Scientist: The target is the RlpA-like protein double-psi beta-barrel domain-containing protein from Mycena sanguinolenta, or possibly one domain of it. Its sequence is: MFSKTFSALLFTALASVASASPALQARQGSGLATYYDPNGGTGACGNVLQNSDFIVALGEDTWDGGSHCGQTVNVQCAYLFPPLLLMLKRVLLAPDQGNTVQVTVQDLCPGCQGANGIDLSEGAMAALDSNYINDGVISVVWSFD

The starting design is an 89-residue minibinder: ENFFYLFKISENGKLIMSKEVLEIYKDDPQEIFEYMDKFIEALKGKAEQTKNPNYKKNLLKWILAKEKFKELVEKNGDPEDIEVEEAEQ

Backbone model:
């Protein structure tokens, strides 16, 4: 029946995007975060962006042709997250205890080099790290919502 | 408690390290150099792609911090010779 086909298509679309399963989205990983000022420019997703908006620009390795435009991203400040530091902390530290923000994917960051690099609007970065001007770059853990 | 900065650059350009990072530094400074290089590469890429002048400023601060860290490693510095910050803003 056509309504079953449409429901199966929606579920099939979710299933056929196995790489976008909730478990994979929850484990997008760690990377470096920088900040920028959109200054009322139009982002790669087609919207006019302000510095105070809570938005993120994805690096080329995660942009996927704009497929994530409009998605919510959870960003947590990790400061630095090396495997050796986890071992010294004996896995007693929870990464979820750093400052967090939610942002919307609205842009592409061609300068975001390195794995999982992101560029936050200045407003989002300021909320995540109050010392962001002096830090310049921070380590984060982030995932699609 | 929380993960704080592994290391960061103060307003005056000083290298600030957590106590945990300092312990790693004594035994295996190469991992710290690898993370510094990743930050420098990210800032360099950003400074080439954006109009924001703060990236060139931060790139220079990180290059200086790496040079200071090299100096500390070469001197076999006591962990107490490095600025240690336990509380973050």
């Amino acid at each position: 029946m056509f309504s079953k086909t449409f429901s199966a298509l929606l579920f099939t679309a979710l299933a056929s995007v196995a790489s976008a399963s909730p478990a994979l989205q929850a484990r997008q990983g760690s990377g470096l975060a920088t900040y920028y000022d959109p200054n009322g420019g139009t982002g790669a997703c087609g919207n006019v962006l302000q510095n105070s908006d809570f938005i993120v620009a994805l690096g080329e390795d995660t942009w996927d042709g704009g497929s994530h435009c409009g998605q919510t991203v959870n960003v947590q400040c990790a400061y630095l997250f090396p495997p050796l530091l986890l071992m010294l902390k004996r896995v007693l530290l929870a990464p979820d205890q750093g400052n967090t923000v939610q942002v919307t994917v609205q842009d592409l960051c061609p300068g975001c080099q390195g794995a999982n690099g992101i560029d936050l609007s200045e407003g989002a970065m300021a909320a995540l790290d109050s010392n962001y001007i002096n830090d310049g770059v921070i380590s984060v853990v982030w995932s699609f919502d | 408690e929380n993960f704080f900065y592994l290391f960061k650059i103060s307003e005056n350009g000083k290298l600030i390290m957590s106590k945990e990072v300092l312990e790693i530094y004594k035994d295996d400074p190469q991992e710290i150099f690898e993370y510094m290089d990743k930050f420098i590469e990210a800032l360099k890429g950003k400074a080439e792609q954006t109009k924001n002048p703060n990236y060139k400023k931060n790139l220079l601060k990180w290059i200086l911090a790496k040079e200071k860290f090299k100096e500390l490693v070469e001197k076999n510095g006591d962990p107490e010779d490095i600025e240690v910050e336990e509380a973050e803003q």

Where does it sit?

Colleague: Against the target's strand residues L32, T34, Y35 and D119, the stretch around I133 and V137, and a loop that includes P82 and L84. The structures and binding effects are all computed estimates, which experiments would have to confirm.

Scientist: The first round combines F7W and K46W. What happens?

Colleague: Binder F7, in a loop, has no consistent contact, while K46 in helix 2 rests against target T34 and forms a salt bridge with D119. The variant ranks worse than the start, and its placement is uncertain. Losing the charge pair is a plausible cause, though the edits aren't separated.

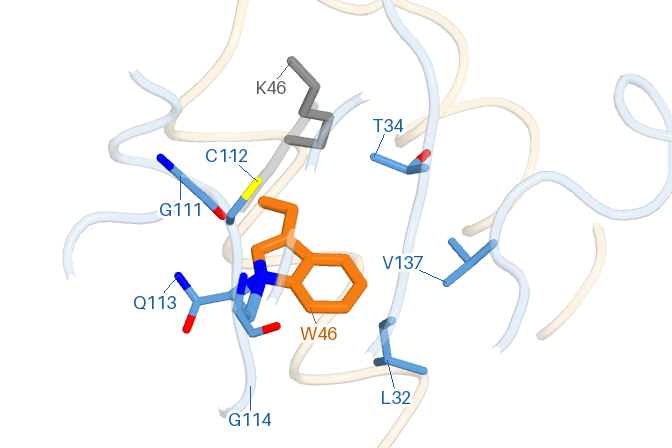
Binder K46W near target T34, Q113 and V137, with the old side chain gray, the new one orange and target residues blue. In every panel, a dashed line is a polar contact in that particular model; the text goes by what most predictions agree on, which may be fewer bonds.

Scientist: What about K46N alone?

Colleague: It replaces the same lysine beside target T34 and D119, and is predicted to bind more weakly. No reliable pose emerges. Asparagine is short and neutral, so the position probably needs lysine's reach, its charge, or both.

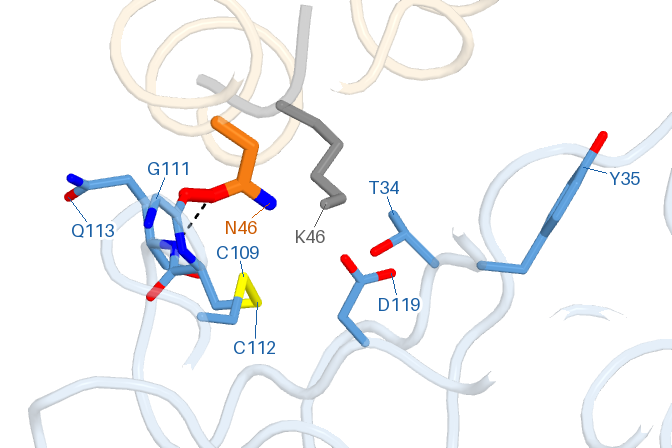
Binder K46N with target T34, Y35 and D119.

Scientist: And N54L, in helix 3?

Colleague: Binder N54 only grazes target Y35 and I133. With leucine the design ranks worse and can't be placed with confidence. Such faint contacts don't explain the loss.

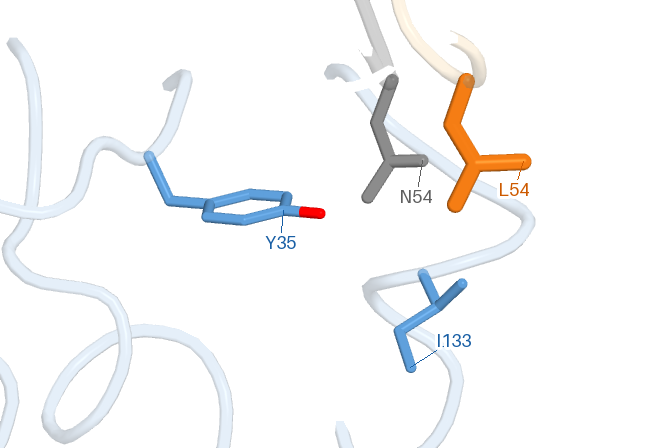
Binder N54L beside target Y35 and I133.

Scientist: How does Y55K fare, next door?

Colleague: Binder Y55 lies against target Y35 and hydrogen bonds to its backbone. The modelled interaction gets weaker, leaving no dependable pose. A flexible, charged lysine is probably a poor substitute for the ring's broad packing surface.

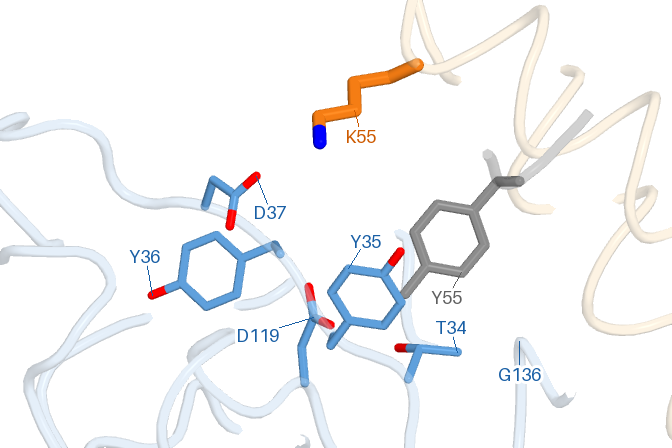
Binder Y55K, laid onto the earlier design's pose, near target T34, Y35 and G136.

Scientist: Back in helix 2, what does L43Q do?

Colleague: Binder L43 touches target V137. The glutamine variant is less likely to bind, by the model, and its contacts are unresolved. A polar amide presumably suits the valine's nonpolar surface less well.

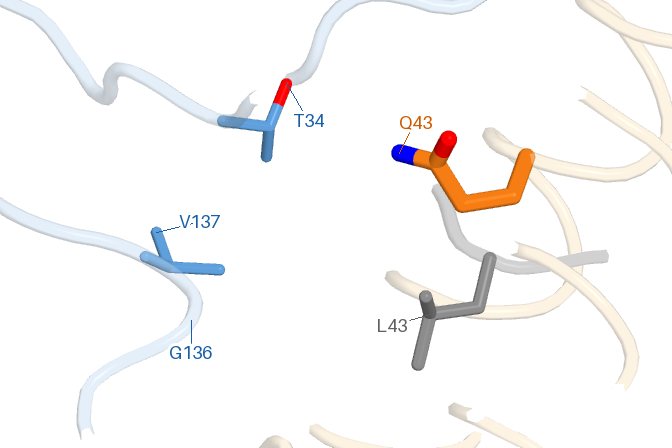
Binder L43Q with target T34, G136 and V137.

Scientist: Suppose F39D and N52Y go in together?

Colleague: Binder F39, in helix 2, sits against target L32, V137 and I138, while loop residue N52 brushes target Y35. The pair ranks worse, with no clear placement. A carboxylate on that hydrophobic patch would likely be costly, but N52Y may contribute too.

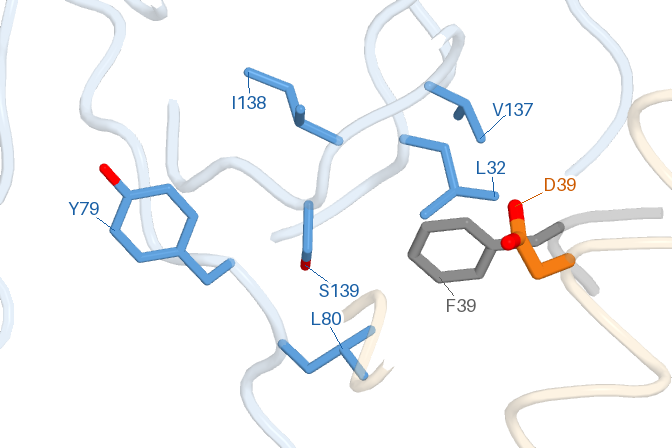
Binder F39D, laid onto the earlier design's pose, near target L32, V137 and I138.

Scientist: And F39W by itself?

Colleague: This replaces the phenylalanine on the same patch, and the result is expected to be a weaker binder. Its pose is uncertain. Tryptophan is still aromatic and largely nonpolar, so its bulk or shape may be the difficulty.

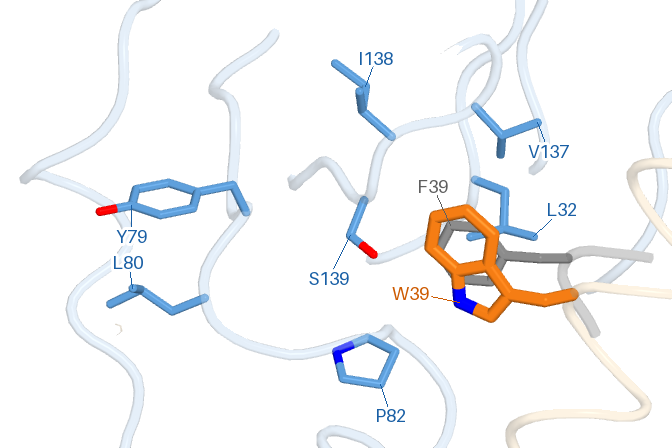
Binder F39W among target L32, P82, V137 and I138.

Scientist: What about F39I?

Colleague: Again the ring facing target L32, V137 and I138 goes. This design ranks better than the start and becomes the current lead. I39 keeps L32 and V137 but gives up I138. The binder shifts, and its own Y35 leaves target P82. A smaller hydrophobic side chain may let the helix settle more comfortably.

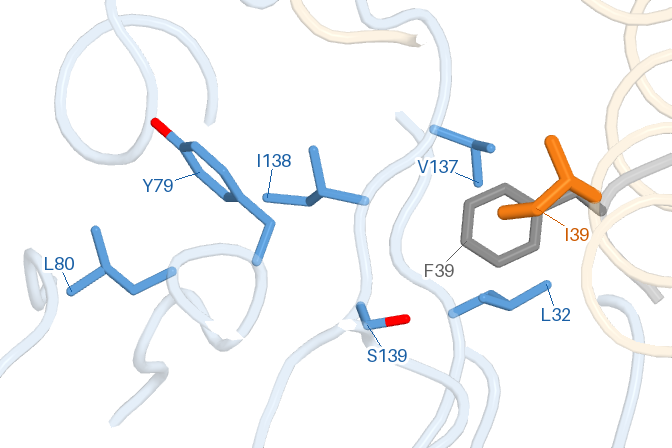
Binder F39I with target L32, V137 and I138.

Scientist: With I39 carried forward, how does N54L do?

Colleague: Binder N54 now rests against target I133. Leucine is predicted to bind more weakly than the current lead, and gives no trustworthy pose. It loses in both backgrounds, suggesting that a small polar residue suits this spot.

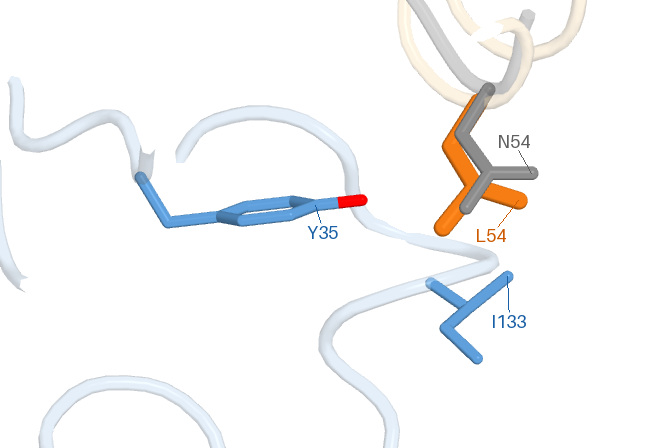
Binder N54L, laid onto the earlier design's pose, beside target Y35 and I133.

Scientist: What does I24A do in helix 1?

Colleague: In the current lead, I24 makes only glancing contact with target L84 and L85. The ranking is about the same, so isoleucine stays. Alanine has no lasting contact, and the pose moves. That light touch apparently contributes little.

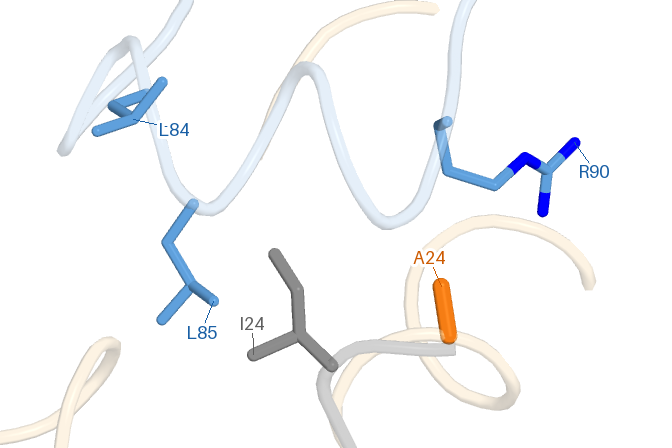
Binder I24A near target L84, L85 and R90.

Scientist: And E31W, in helix 2?

Colleague: Binder E31 has no regular partner on the target at this stage. Predicted binding is essentially unchanged, and the edit isn't kept. The binder repositions, with tryptophan against target L80, F81 and P82, so added contact need not bring a gain.

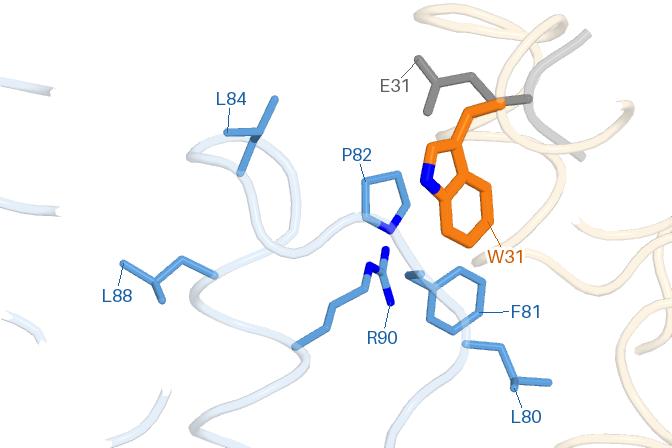
Binder E31W with target L80, F81 and P82.

Scientist: The next round pairs Y5G with Y55K. What follows?

Colleague: Binder Y5, in a loop, skims target Y79. Y55 contacts target T34, Y35 and G136, and hydrogen bonds to the backbone of that Y35. The variant ranks far worse and has no credible placement. Y55K is the likelier culprit, since it also loses on its own.

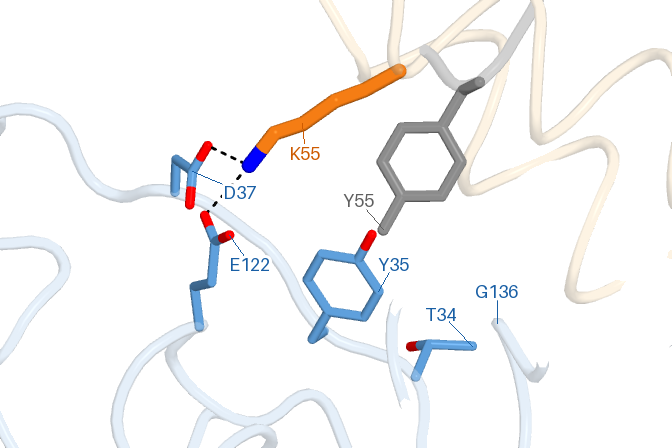
Binder Y55K near target T34, Y35 and G136.

Scientist: How about Y55F?

Colleague: It removes just the hydroxyl from that tyrosine, with its packing and backbone hydrogen bond at target Y35. The design is predicted to bind far more tightly and becomes the current lead. In an adjusted pose, F55 lies against target Y35 and G136 without the hydrogen bond. The ring seems to be what matters, and the hydroxyl may have restricted its position or cost too much to strip of water.

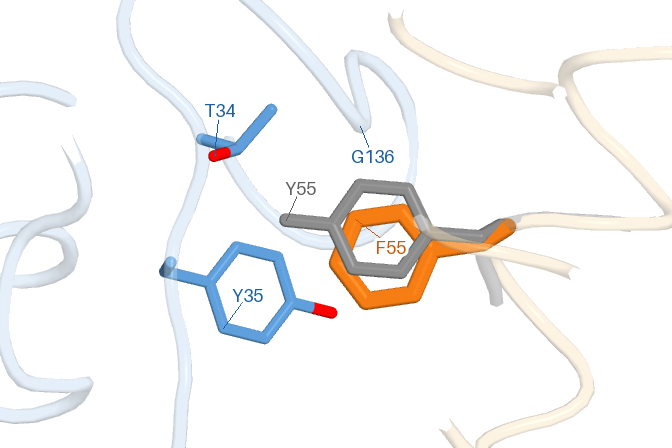
Binder Y55F with target T34, Y35 and G136.

Scientist: Building on I39 and F55, what do Y35F and F55K do together?

Colleague: The binder's own Y35, in helix 2, now touches target L84 and hydrogen bonds to S139, while F55 meets target Y35 and G136. The modelled interaction gets much weaker, and the pose is unresolved. Losing the ring at 55 could account for that, so the value of the hydroxyl on binder Y35 remains open.

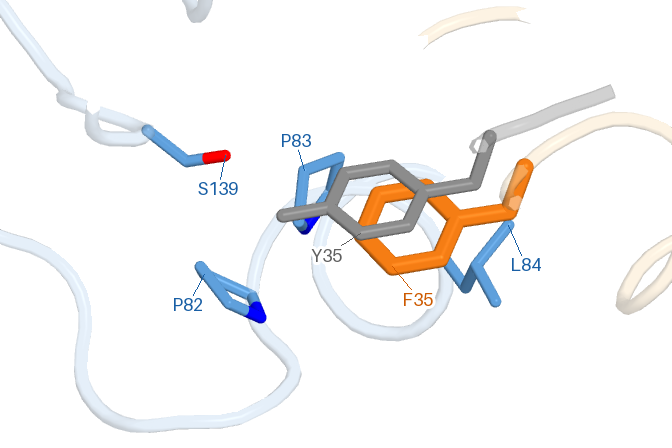
Binder Y35F, laid onto the earlier design's pose, near target P83, L84 and S139.

Scientist: And Y5G with W62Y?

Colleague: Neither binder Y5 nor W62, in helix 3, holds a steady contact in the current lead. The variant is expected to be a stronger binder, and both edits are carried forward. G5 still has no stable partner, but Y62 hydrogen bonds to the backbone of target D135. The binder moves, and its N52 loses a hydrogen bond to target Y35. The new bond may explain the gain, although neither edit is tested alone.

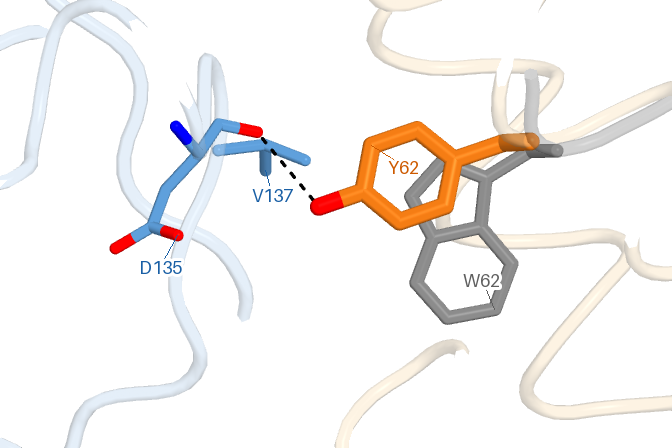
Binder W62Y beside target D135 and V137.

Scientist: From there, what about E34D and Y62K?

Colleague: Binder E34, in helix 2, has no persistent contact, and Y62 has that bond to target D135. By the model, this variant is far less likely to bind, so the current lead stands. No pose is reliable. Lysine might look suited to a nearby aspartate, but the tyrosine's partner is the backbone, and lysine may not reproduce that geometry. Aspartate at 34 could also destabilize the helix.

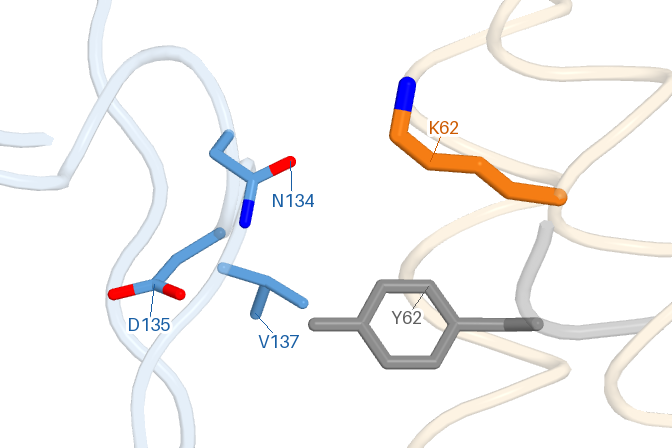
Binder Y62K, laid onto the earlier design's pose, near target N134, D135 and V137.

Scientist: Which design comes out best overall?

Colleague: The one carrying Y5G, F39I, Y55F and W62Y. It ranks far better than the start, and its interface is predicted with confidence. Its sequence is: ENFFGLFKISENGKLIMSKEVLEIYKDDPQEIFEYMDKIIEALKGKAEQTKNPNFKKNLLKYILAKEKFKELVEKNGDPEDIEVEEAEQ

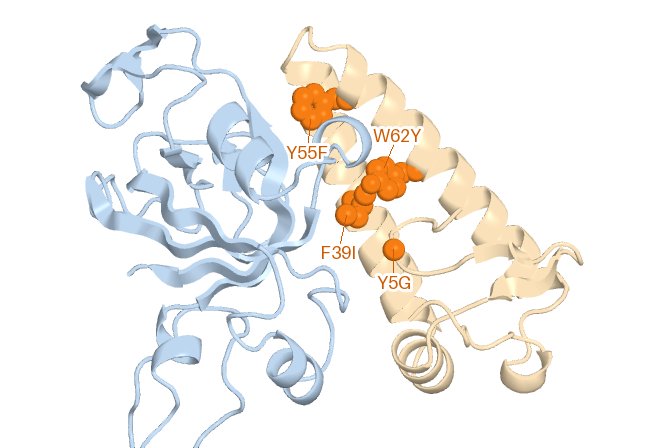
The whole final complex, with the target pale blue, the binder pale orange and side chains that differ from the start as orange spheres.

Scientist: So what does this target want from a binder?

Colleague: The predictions favor well-fitted hydrophobic side chains: isoleucine at binder position 39 against target L32 and V137, leucine at 43 against G136 and V137, and phenylalanine at 55 against Y35 and G136. They also favor lysine at 46, which pairs with target D119, rests on T34 and hydrogen bonds to the Y35 backbone.

Polar contacts complete the modelled interface. Binder N58, K61 and Y62 hydrogen bond to the target backbone from I133 to D135, and binder Y35 bonds to target S139 while touching P83 and L84, though none of these is tested in isolation. The edits at 24 and 31 make little difference.

The predictions argue against tryptophan at 39, glutamine at 43, leucine at 54, lysine at 55, and giving up the lysine at 46. Charged residues at 39 and 62 also look unfavorable, though that evidence comes only from paired edits.